The surface that the nanobody covered on its target, a bacterial YegP family protein, was a mixture of strands and loops. The strands presented a phenylalanine, an asparagine and a pair of arginines, while the loops added small polar side chains and several acidic ones. All structures and outcomes described here were computed, and none was measured in the laboratory.

Target sequence: MSAYFKLFKASNGQYFFTLHSSGNHETVLNASETYHTKQGAQNGIDSVKSNAPAASNYTKQTDASGQYRFRLQAQNNKAIGVSEAYTTAQNRDNGITWVMNNAPGATTVDHT

Starting nanobody: EVQLVESGGGLVQAGGSLRLSCVASGITRDLNFMAWYRQPPGNERDWVATIEFDRLKYADSVKGRFTVSRDNAKNTLYLQMNSLEPEDTATYYCWDLVTDIWGQGTLVTVSS

In silico complex, binder last:
Amino acid sequence: MSAYFKLFKASNGQYFFTLHSSGNHETVLNASETYHTKQGAQNGIDSVKSNAPAASNYTKQTDASGQYRFRLQAQNNKAIGVSEAYTTAQNRDNGITWVMNNAPGATTVDHT
Amino acid sequence: EVQLVESGGGLVQAGGSLRLSCVASGITRDLNFMAWYRQPPGNERDWVATIEFDRLKYADSVKGRFTVSRDNAKNTLYLQMNSLEPEDTATYYCWDLVTDIWGQGTLVTVSS
Repeated sequence: MSAYFKLFKASNGQYFFTLHSSGNHETVLNASETYHTKQGAQNGIDSVKSNAPAASNYTKQTDASGQYRFRLQAQNNKAIGVSEAYTTAQNRDNGITWVMNNAPGATTVDHT
Repeated sequence: EVQLVESGGGLVQAGGSLRLSCVASGITRDLNFMAWYRQPPGNERDWVATIEFDRLKYADSVKGRFTVSRDNAKNTLYLQMNSLEPEDTATYYCWDLVTDIWGQGTLVTVSS
């Protein structure tokens, strides 16, 4: 397993998810929002998996003053995931490639 | 339509304090990925502070003096600025990482 989603229940009772590398468990992508239901968060995970393979679904941070990020978007430019901050543009670009290759096959670990 | 409006800027003596507000309209999710940037006169936009879900991050130049917070019920992001120095003079912008929308900015002038 090279990647997994983590499904959480936050302290406010809402749900969210993160995408992790299996090797070092680092967070690569965060859900763009929290969800009122567990099924909503699962639908968000499914949307990430289906949209991740297409490079055209990624946008880069417009102001990179030491903080490089990307977003993954669904149809109609709705953001579904927001990356962690990277210190270089190259590492941010490597993160995009990693999500493209690894998110579609990732499993979900339910921490709720 | 998503819109961010900053307020609370003004003229303040060195050593003083200001609290900036950023009201987000058109956003129905919690404000989990938001940032403050500033643009000193004649300079590039610099990162100030970020909220990432439950994590708060600050530029070294403002640590201990500035505090970022939010009130999701009011859709408002705050920046409390204490112990202001003339070098803090800038236009301050809020930024929503999810939509990549910026506010119009609010000018802070710190006189010596």

Numbering ran sequentially along each chain, not by an antibody scheme. The binder's CDR1 lay against target Asn30, Ser32 and Glu33, its CDR2 reached target Phe16 and Arg69, and its CDR3 met target Gln61, Arg69 and Arg71. Framework residues Tyr37 and Trp47 touched target Asp63 and Gln67. Each trial changed the best binder so far, called the parent, and was compared with it.

Trial 1 made the change E52D in CDR2, where Glu52 rested against target Arg69 and formed a salt bridge with it. After E52D, the binder was predicted to hold the target about as tightly as the parent did. Asp52 kept the bridge and, like the glutamate, sat near the negative charge of target Glu84. The carboxylate seemed to matter more than side-chain length. The parent was retained.

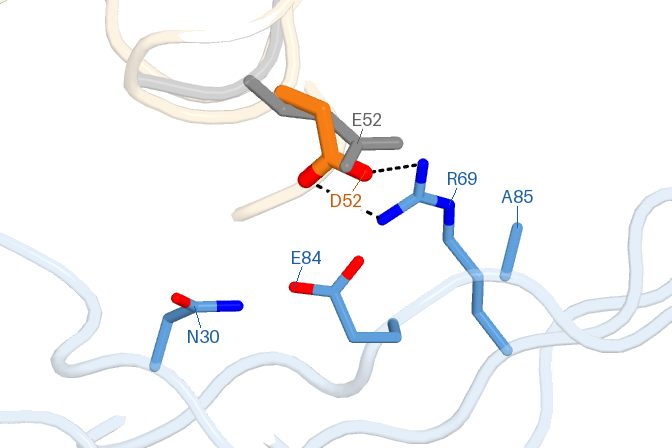
E52D, with the old side chain in gray, the new one in orange, and target Asn30, Arg69, Glu84 and Ala85 in blue. In every panel, a dashed line is a polar contact in that particular model; the text goes by what most predictions agree on, which may be fewer bonds.

Trial 2, R29I, replaced a CDR1 arginine that lay against target Glu33. What R29I did was reduce predicted binding, and it was dropped. Ile29 made no lasting contact with the target. A short hydrocarbon probably lacked both the reach and the positive charge that suited this acidic loop residue.

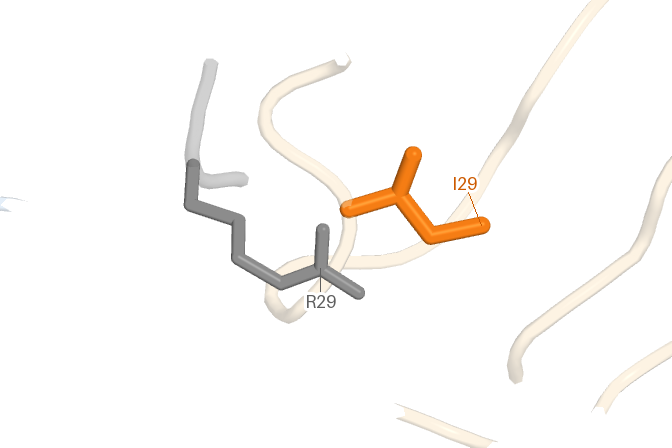
R29I, with the old binder laid onto the new pose and no target residue close enough to be drawn.

Trial 3 combined F53W and L97S. In CDR2, Phe53 had touched target Ala10, Phe16 and Thr34, while in CDR3, Leu97 had leaned on target Arg69. As a result of the pair, predicted affinity fell steeply, and both were discarded. The variant could not be placed reliably on the target, so its contacts were unknown. Crowding by the larger ring or loss of the leucine's nonpolar surface could have been responsible.

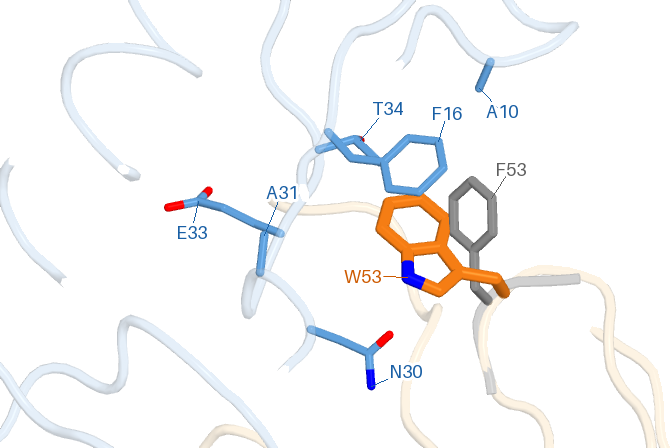
F53W, with the variant laid onto the parent's pose near target Ala10, Phe16 and Thr34.

Trial 4 made F53I, removing the same ring from its place against target Ala10, Phe16 and Thr34. After this change, the modelled binder held on more loosely than the parent, which stayed in place. Ile53 reached only Phe16, and a new hydrogen bond from binder Asp54 to target Ser11 did not compensate. A broad, flat ring apparently covered this patch better than a branched chain.

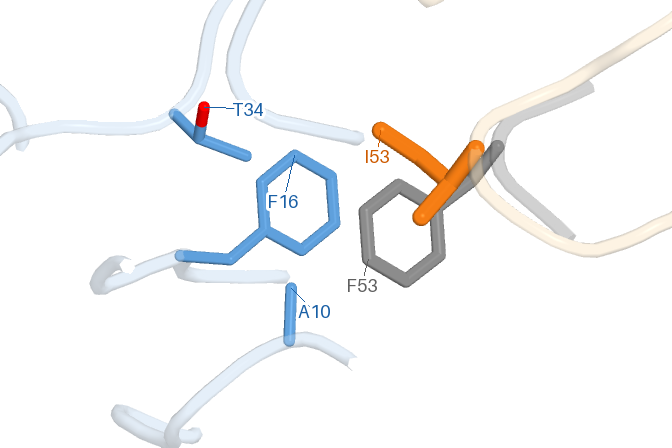
F53I beside target Ala10, Phe16 and Thr34.

Trial 5, D100P, altered a CDR3 aspartate that touched target Arg71 and formed a salt bridge with it. What D100P did was boost predicted binding, and the variant became the parent. Pro100 still lay against Arg71, although that bridge was gone, as was one between binder Arg55 and target Glu84. These losses did not explain the gain. Proline restricts the backbone, so it may have steadied CDR3 in a useful shape.

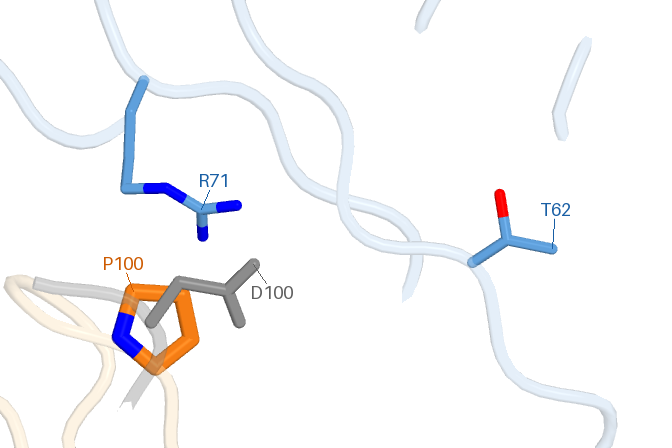
D100P beside target Thr62 and Arg71.

Trial 6 paired F33Y with P100D. In the new parent, Phe33 of CDR1 touched target Phe16 and Asn30, and Pro100 touched target Arg71. As a result of these changes, computed affinity decreased sharply, and neither was kept. Tyr33 met target Asn30 and Ser32 and hydrogen-bonded to the backbone of Ala31. Asp100 regained its salt bridge, while binder Phe53 lost a contact with target Phe8. Undoing the proline probably cost something, but this trial could not apportion the loss.

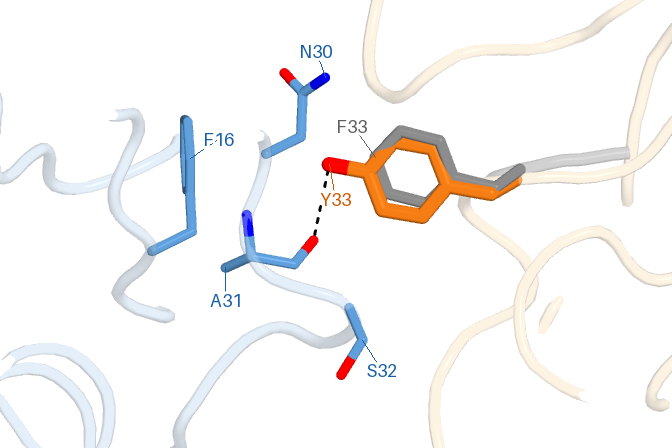
F33Y among target Phe16, Asn30, Ala31 and Ser32.

Trial 7 joined F33W, at the ring touching target Phe16 and Asn30, with E52T, at the glutamate bridged to target Arg69. After both changes, the binder was expected to grip far more loosely than the parent, and the pair was rejected. Trp33 lay against target Asn30 and Ser32, bonding to the latter's backbone, while Thr52 had no stable partner. Extra bulk at 33, the missing charge at 52, or both may have been to blame.

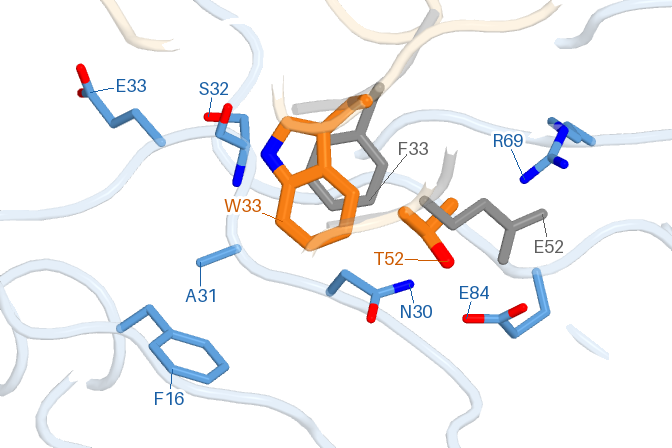
F33W and E52T, with target residues including Phe16, Asn30, Ser32 and Arg69.

Trial 8, L97W, enlarged the CDR3 leucine that rested on target Arg69 and hydrogen-bonded through its backbone to target Arg71. What this did was greatly reduce predicted binding, so leucine stayed. Trp97 touched target Gln61 and Arg69 but lost the backbone bond. Among other shifts, binder Phe33 left target Phe16 and binder Phe53 left target Phe8, suggesting that the bulky indole had nudged the whole binder out of position.

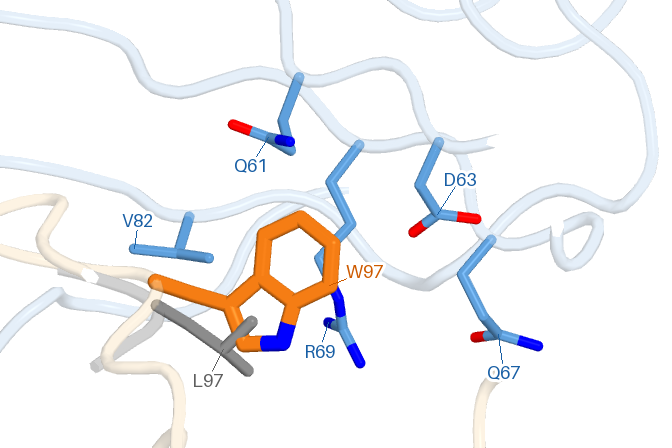
L97W among target Gln61, Asp63, Gln67, Arg69 and Val82.

Trial 9 made N32F in CDR1, where Asn32 only grazed target Thr34. As a result of N32F, predicted affinity held roughly level, and the parent was unchanged. Phe32 settled against Thr34, and binder Phe33 picked up target Ser32. The added contact with this target loop appeared to bring little net benefit.

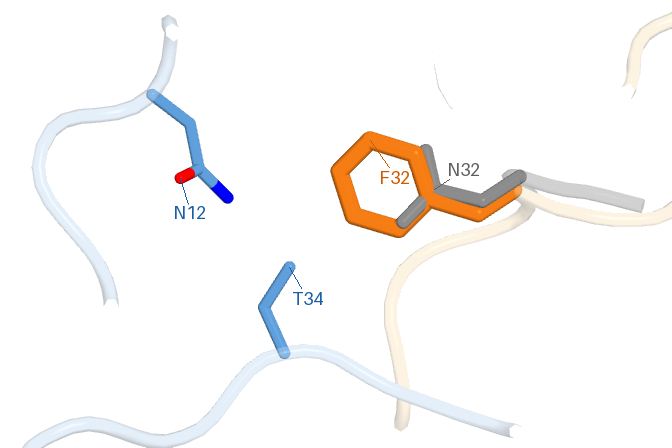
N32F beside target Asn12 and Thr34.

Trial 10, E52A, cut back the binder glutamate that paired with target Arg69 near target Glu84. After E52A, the binder held on more loosely in the prediction, and the change was dropped. Ala52 no longer engaged the target. Since aspartate had been tolerated here, the salt bridge was probably worth more than any relief from repulsion by Glu84.

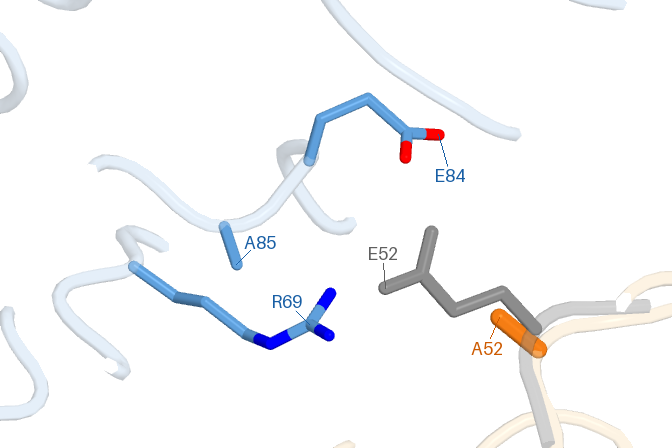
E52A near target Arg69, Glu84 and Ala85.

Trial 11 combined F53I and P100V. Binder Phe53 had been touching target Phe8, Ala10 and Phe16, and Pro100 had been touching target Arg71. What the pair did was cut modelled binding severely, and it was discarded. Ile53 kept only Phe16. Val100 still met Arg71, but binder Leu97 lost its backbone bond to that residue. Isoleucine had already been unfavorable alone, and a less constrained CDR3 may have added to the cost.

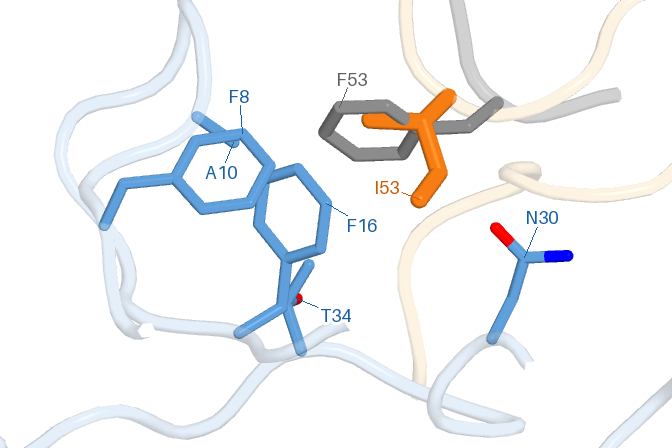
F53I among target Phe8, Ala10, Phe16, Asn30 and Thr34.

Trial 12 made F33Y alone, adding a hydroxyl to the binder ring beside target Phe16 and Asn30. As a result, predicted affinity dropped far below that of the parent, which was retained. Tyr33 again traded Phe16 for target Ser32 and bonded to the backbone of target Ala31, while binder Phe53 lost target Phe8. Tyrosine was thus enough for a large loss even with Pro100 present. Making room for its hydroxyl probably cost more than the hydrogen bond returned.

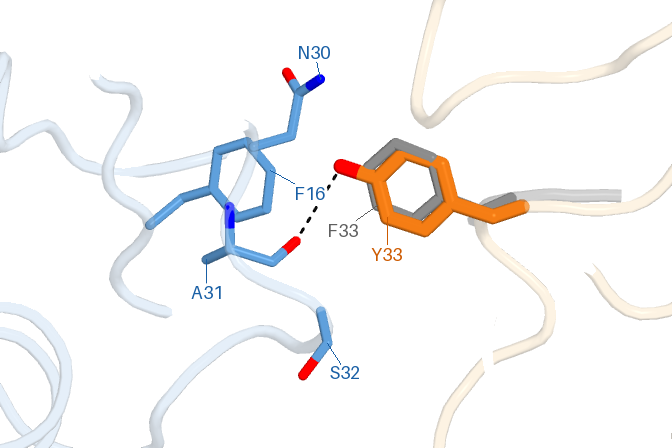
F33Y beside target Phe16, Asn30, Ala31 and Ser32.

Trial 13 brought together F33L and F53Y. Both binder rings had touched target Phe16, with Phe33 also meeting target Asn30 and Phe53 meeting target Phe8 and Ala10. After these changes, the binder was predicted to hold on more tightly, and both passed into the parent.

Leu33 fitted against target Asn30, Ser32 and Val82. Tyr53 lay on target Phe16, Asn30 and Ala31 and hydrogen-bonded to the Ala31 backbone. Binder Glu52 and Arg55 gained hydrogen bonds to Asn30, and Arg55 reached target Thr27, although Leu97 lost its backbone bond to target Arg71. The smaller leucine may have made room for the tyrosine and for a polar network around Asn30, but neither change was tested alone.

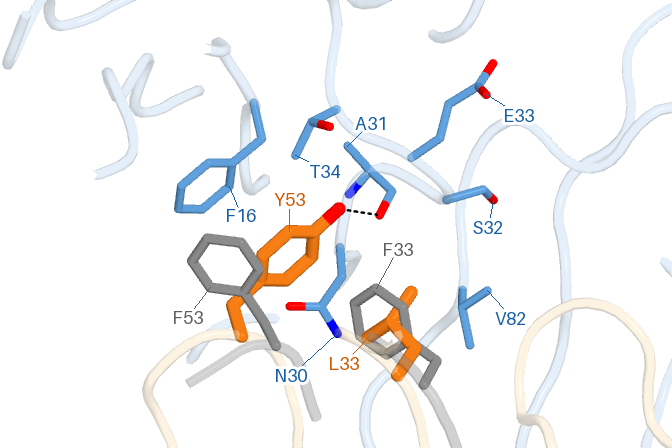
F53Y and F33L, with target residues including Phe16, Asn30, Ala31, Ser32 and Val82.

Trial 14 paired E52Q with L97G. Binder Glu52 had bonded to target Asn30 and bridged to target Arg69, on which Leu97 also rested. What these changes did was weaken predicted binding drastically, and they were rejected. No trustworthy arrangement of the complex emerged. Glutamine lacks the charge and glycine lacks a side chain, so Arg69 had plausibly lost its ionic partner and its nonpolar cover together.

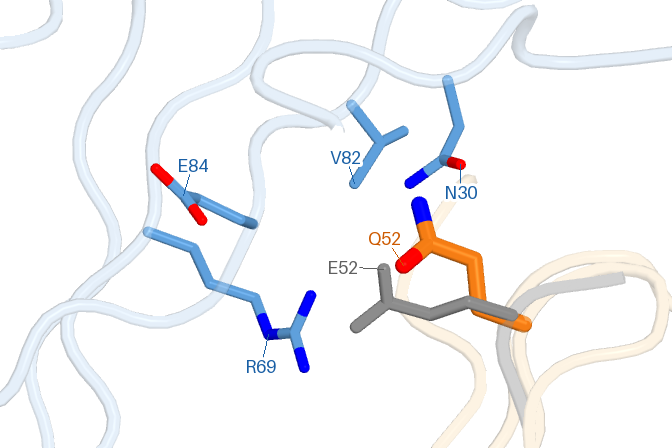
E52Q, with the variant laid onto the parent's pose near target Asn30, Arg69, Val82 and Glu84.

Trial 15 made L33D and Y53F. Binder Leu33 had touched target Asn30, Ser32 and Val82, while Tyr53 had covered target Phe16 and Asn30 and bonded to Ala31. As a result of the pair, computed affinity decreased greatly, and the parent stood. The binding geometry was too uncertain to interpret. Burying a carboxylate beside Val82 would probably have been costly, although removal of the tyrosine hydroxyl could also have contributed.

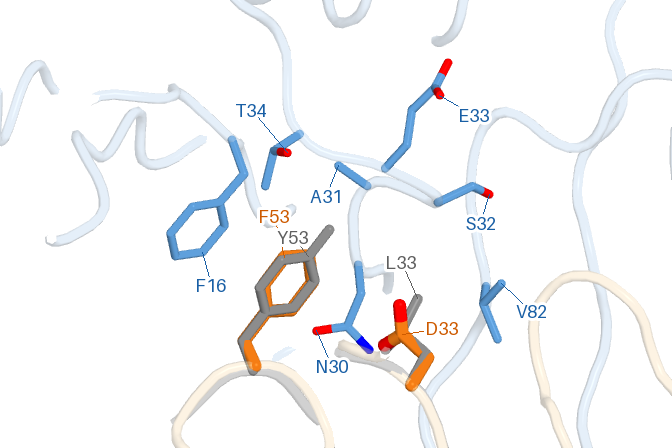
Y53F and L33D, with the variant laid onto the parent's pose near target Phe16, Asn30, Ala31, Ser32 and Val82.

Trial 16, W95Q, replaced a CDR3 tryptophan that lay against target Gln61. After W95Q, the modelled binder held the target more tightly than the parent did, and it became the new parent. Gln95 made no persistent contact with the target, so the contacts offered no explanation. One possibility was that removing a bulky ring let the neighboring residues settle more comfortably.

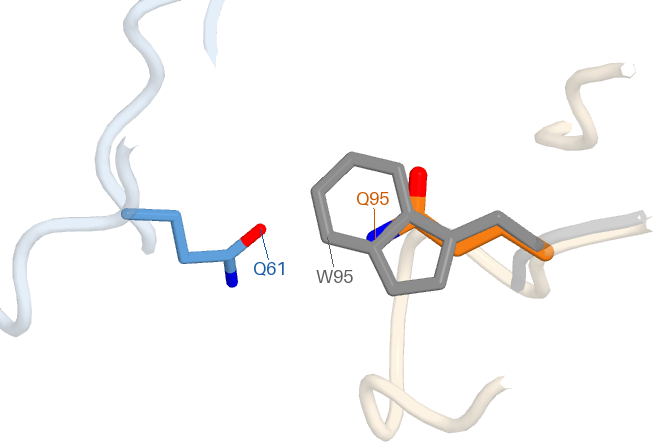
W95Q beside target Gln61.

Trial 17 made R29V at the binder arginine that still lay along target Glu33. What R29V did was lower predicted binding, and arginine was kept. Val29, like isoleucine earlier, failed to stay in touch with the target. A short, branched side chain again seemed unable to span the gap.

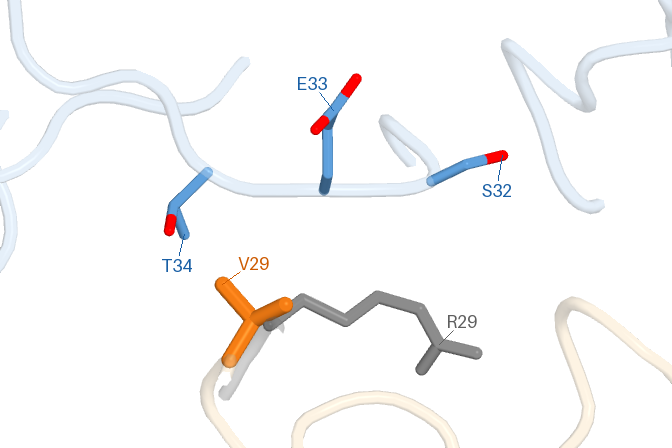
R29V near target Ser32, Glu33 and Thr34.

Trial 18, L33Y, placed a ring where binder Leu33 met target Asn30, Ser32 and Val82. As a result of L33Y, expected affinity fell sharply, and the change was dropped. Tyr33 lost Val82 and bonded to the backbone of target Ala31, while binder Tyr53 lost its own bond there and Glu52 lost its bond to Asn30. New contacts elsewhere did not compensate. The tyrosines may have competed for one site, but Tyr33 had also been costly beside Phe53, so poor fit was the more general inference.

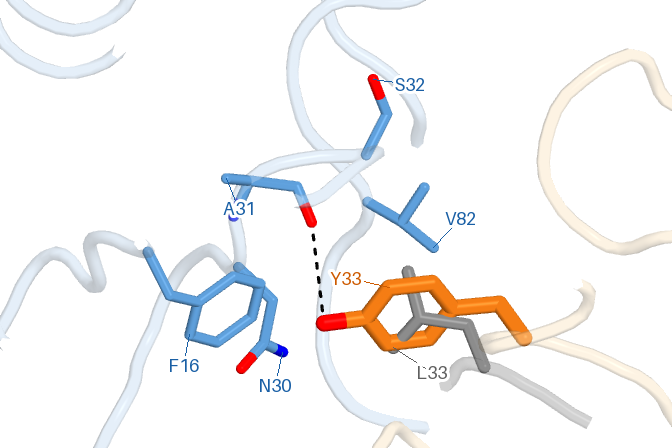
L33Y among target Phe16, Asn30, Ala31, Ser32 and Val82.

Trial 19, R29Y, exchanged the binder arginine next to target Glu33 for an aromatic residue. After R29Y, the binder was predicted to hold on more loosely, and the parent remained. Tyr29 did reach Glu33, so contact alone was evidently insufficient. All the replacements tried here were neutral, which suggested that positive charge helped, even though the arginine showed no salt bridge.

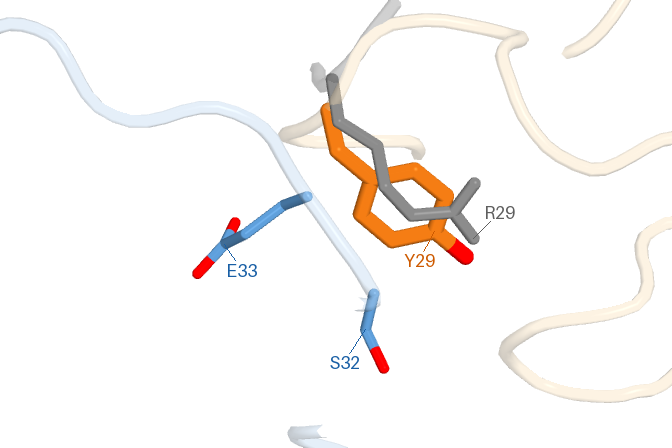
R29Y beside target Ser32 and Glu33.

The best design overall was the one from trial 16, carrying F33L, F53Y, W95Q and D100P. It was predicted to bind far better than the starting nanobody, and its interface was modelled with confidence.

Final nanobody: EVQLVESGGGLVQAGGSLRLSCVASGITRDLNLMAWYRQPPGNERDWVATIEYDRLKYADSVKGRFTVSRDNAKNTLYLQMNSLEPEDTATYYCQDLVTPIWGQGTLVTVSS

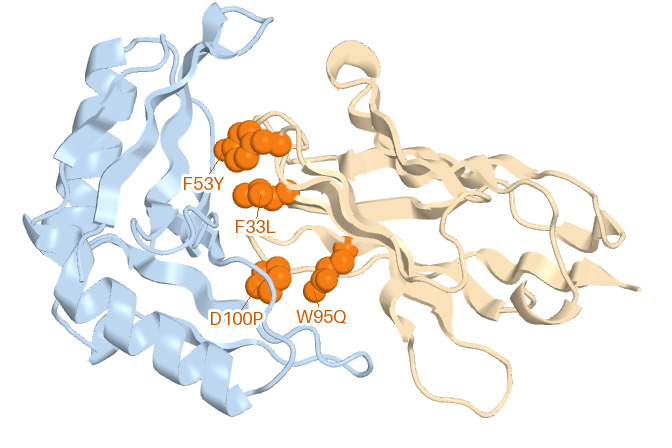
The whole final complex, with the target in pale blue, the binder in pale orange and the side chains that differ from the start as orange spheres.

Taken together, the predictions favored a binder that fitted closely around target Phe16, Asn30 and Ala31. The preferred combination was a medium-sized nonpolar leucine at binder position 33, reaching target Val82, and a tyrosine at 53, covering Phe16 and hydrogen-bonding to the target backbone at Ala31 and Glu33. Target Arg69 was best served by an acidic side chain at binder position 52 and a leucine at 97, and target Glu33 by a long, positive arginine at 29. In CDR3, proline was preferred to aspartate at 100 and glutamine to tryptophan at 95. Binder Asp30, Tyr37, Trp47, Arg55 and Val98 also made contacts in the final model but were never varied.

The predictions argued against tyrosine at binder position 33, tryptophan at 97, isoleucine at 53, and removing the charge at 29 or 52. Tryptophan at 33 or 53, aspartate at 33, serine or glycine at 97 and valine at 100 were also suspect, though each appeared only alongside another change. On this surface, an added hydrogen bond or a larger ring was no assurance of better predicted binding, and the favored side chains seemed to be those that left their neighbors room to fit.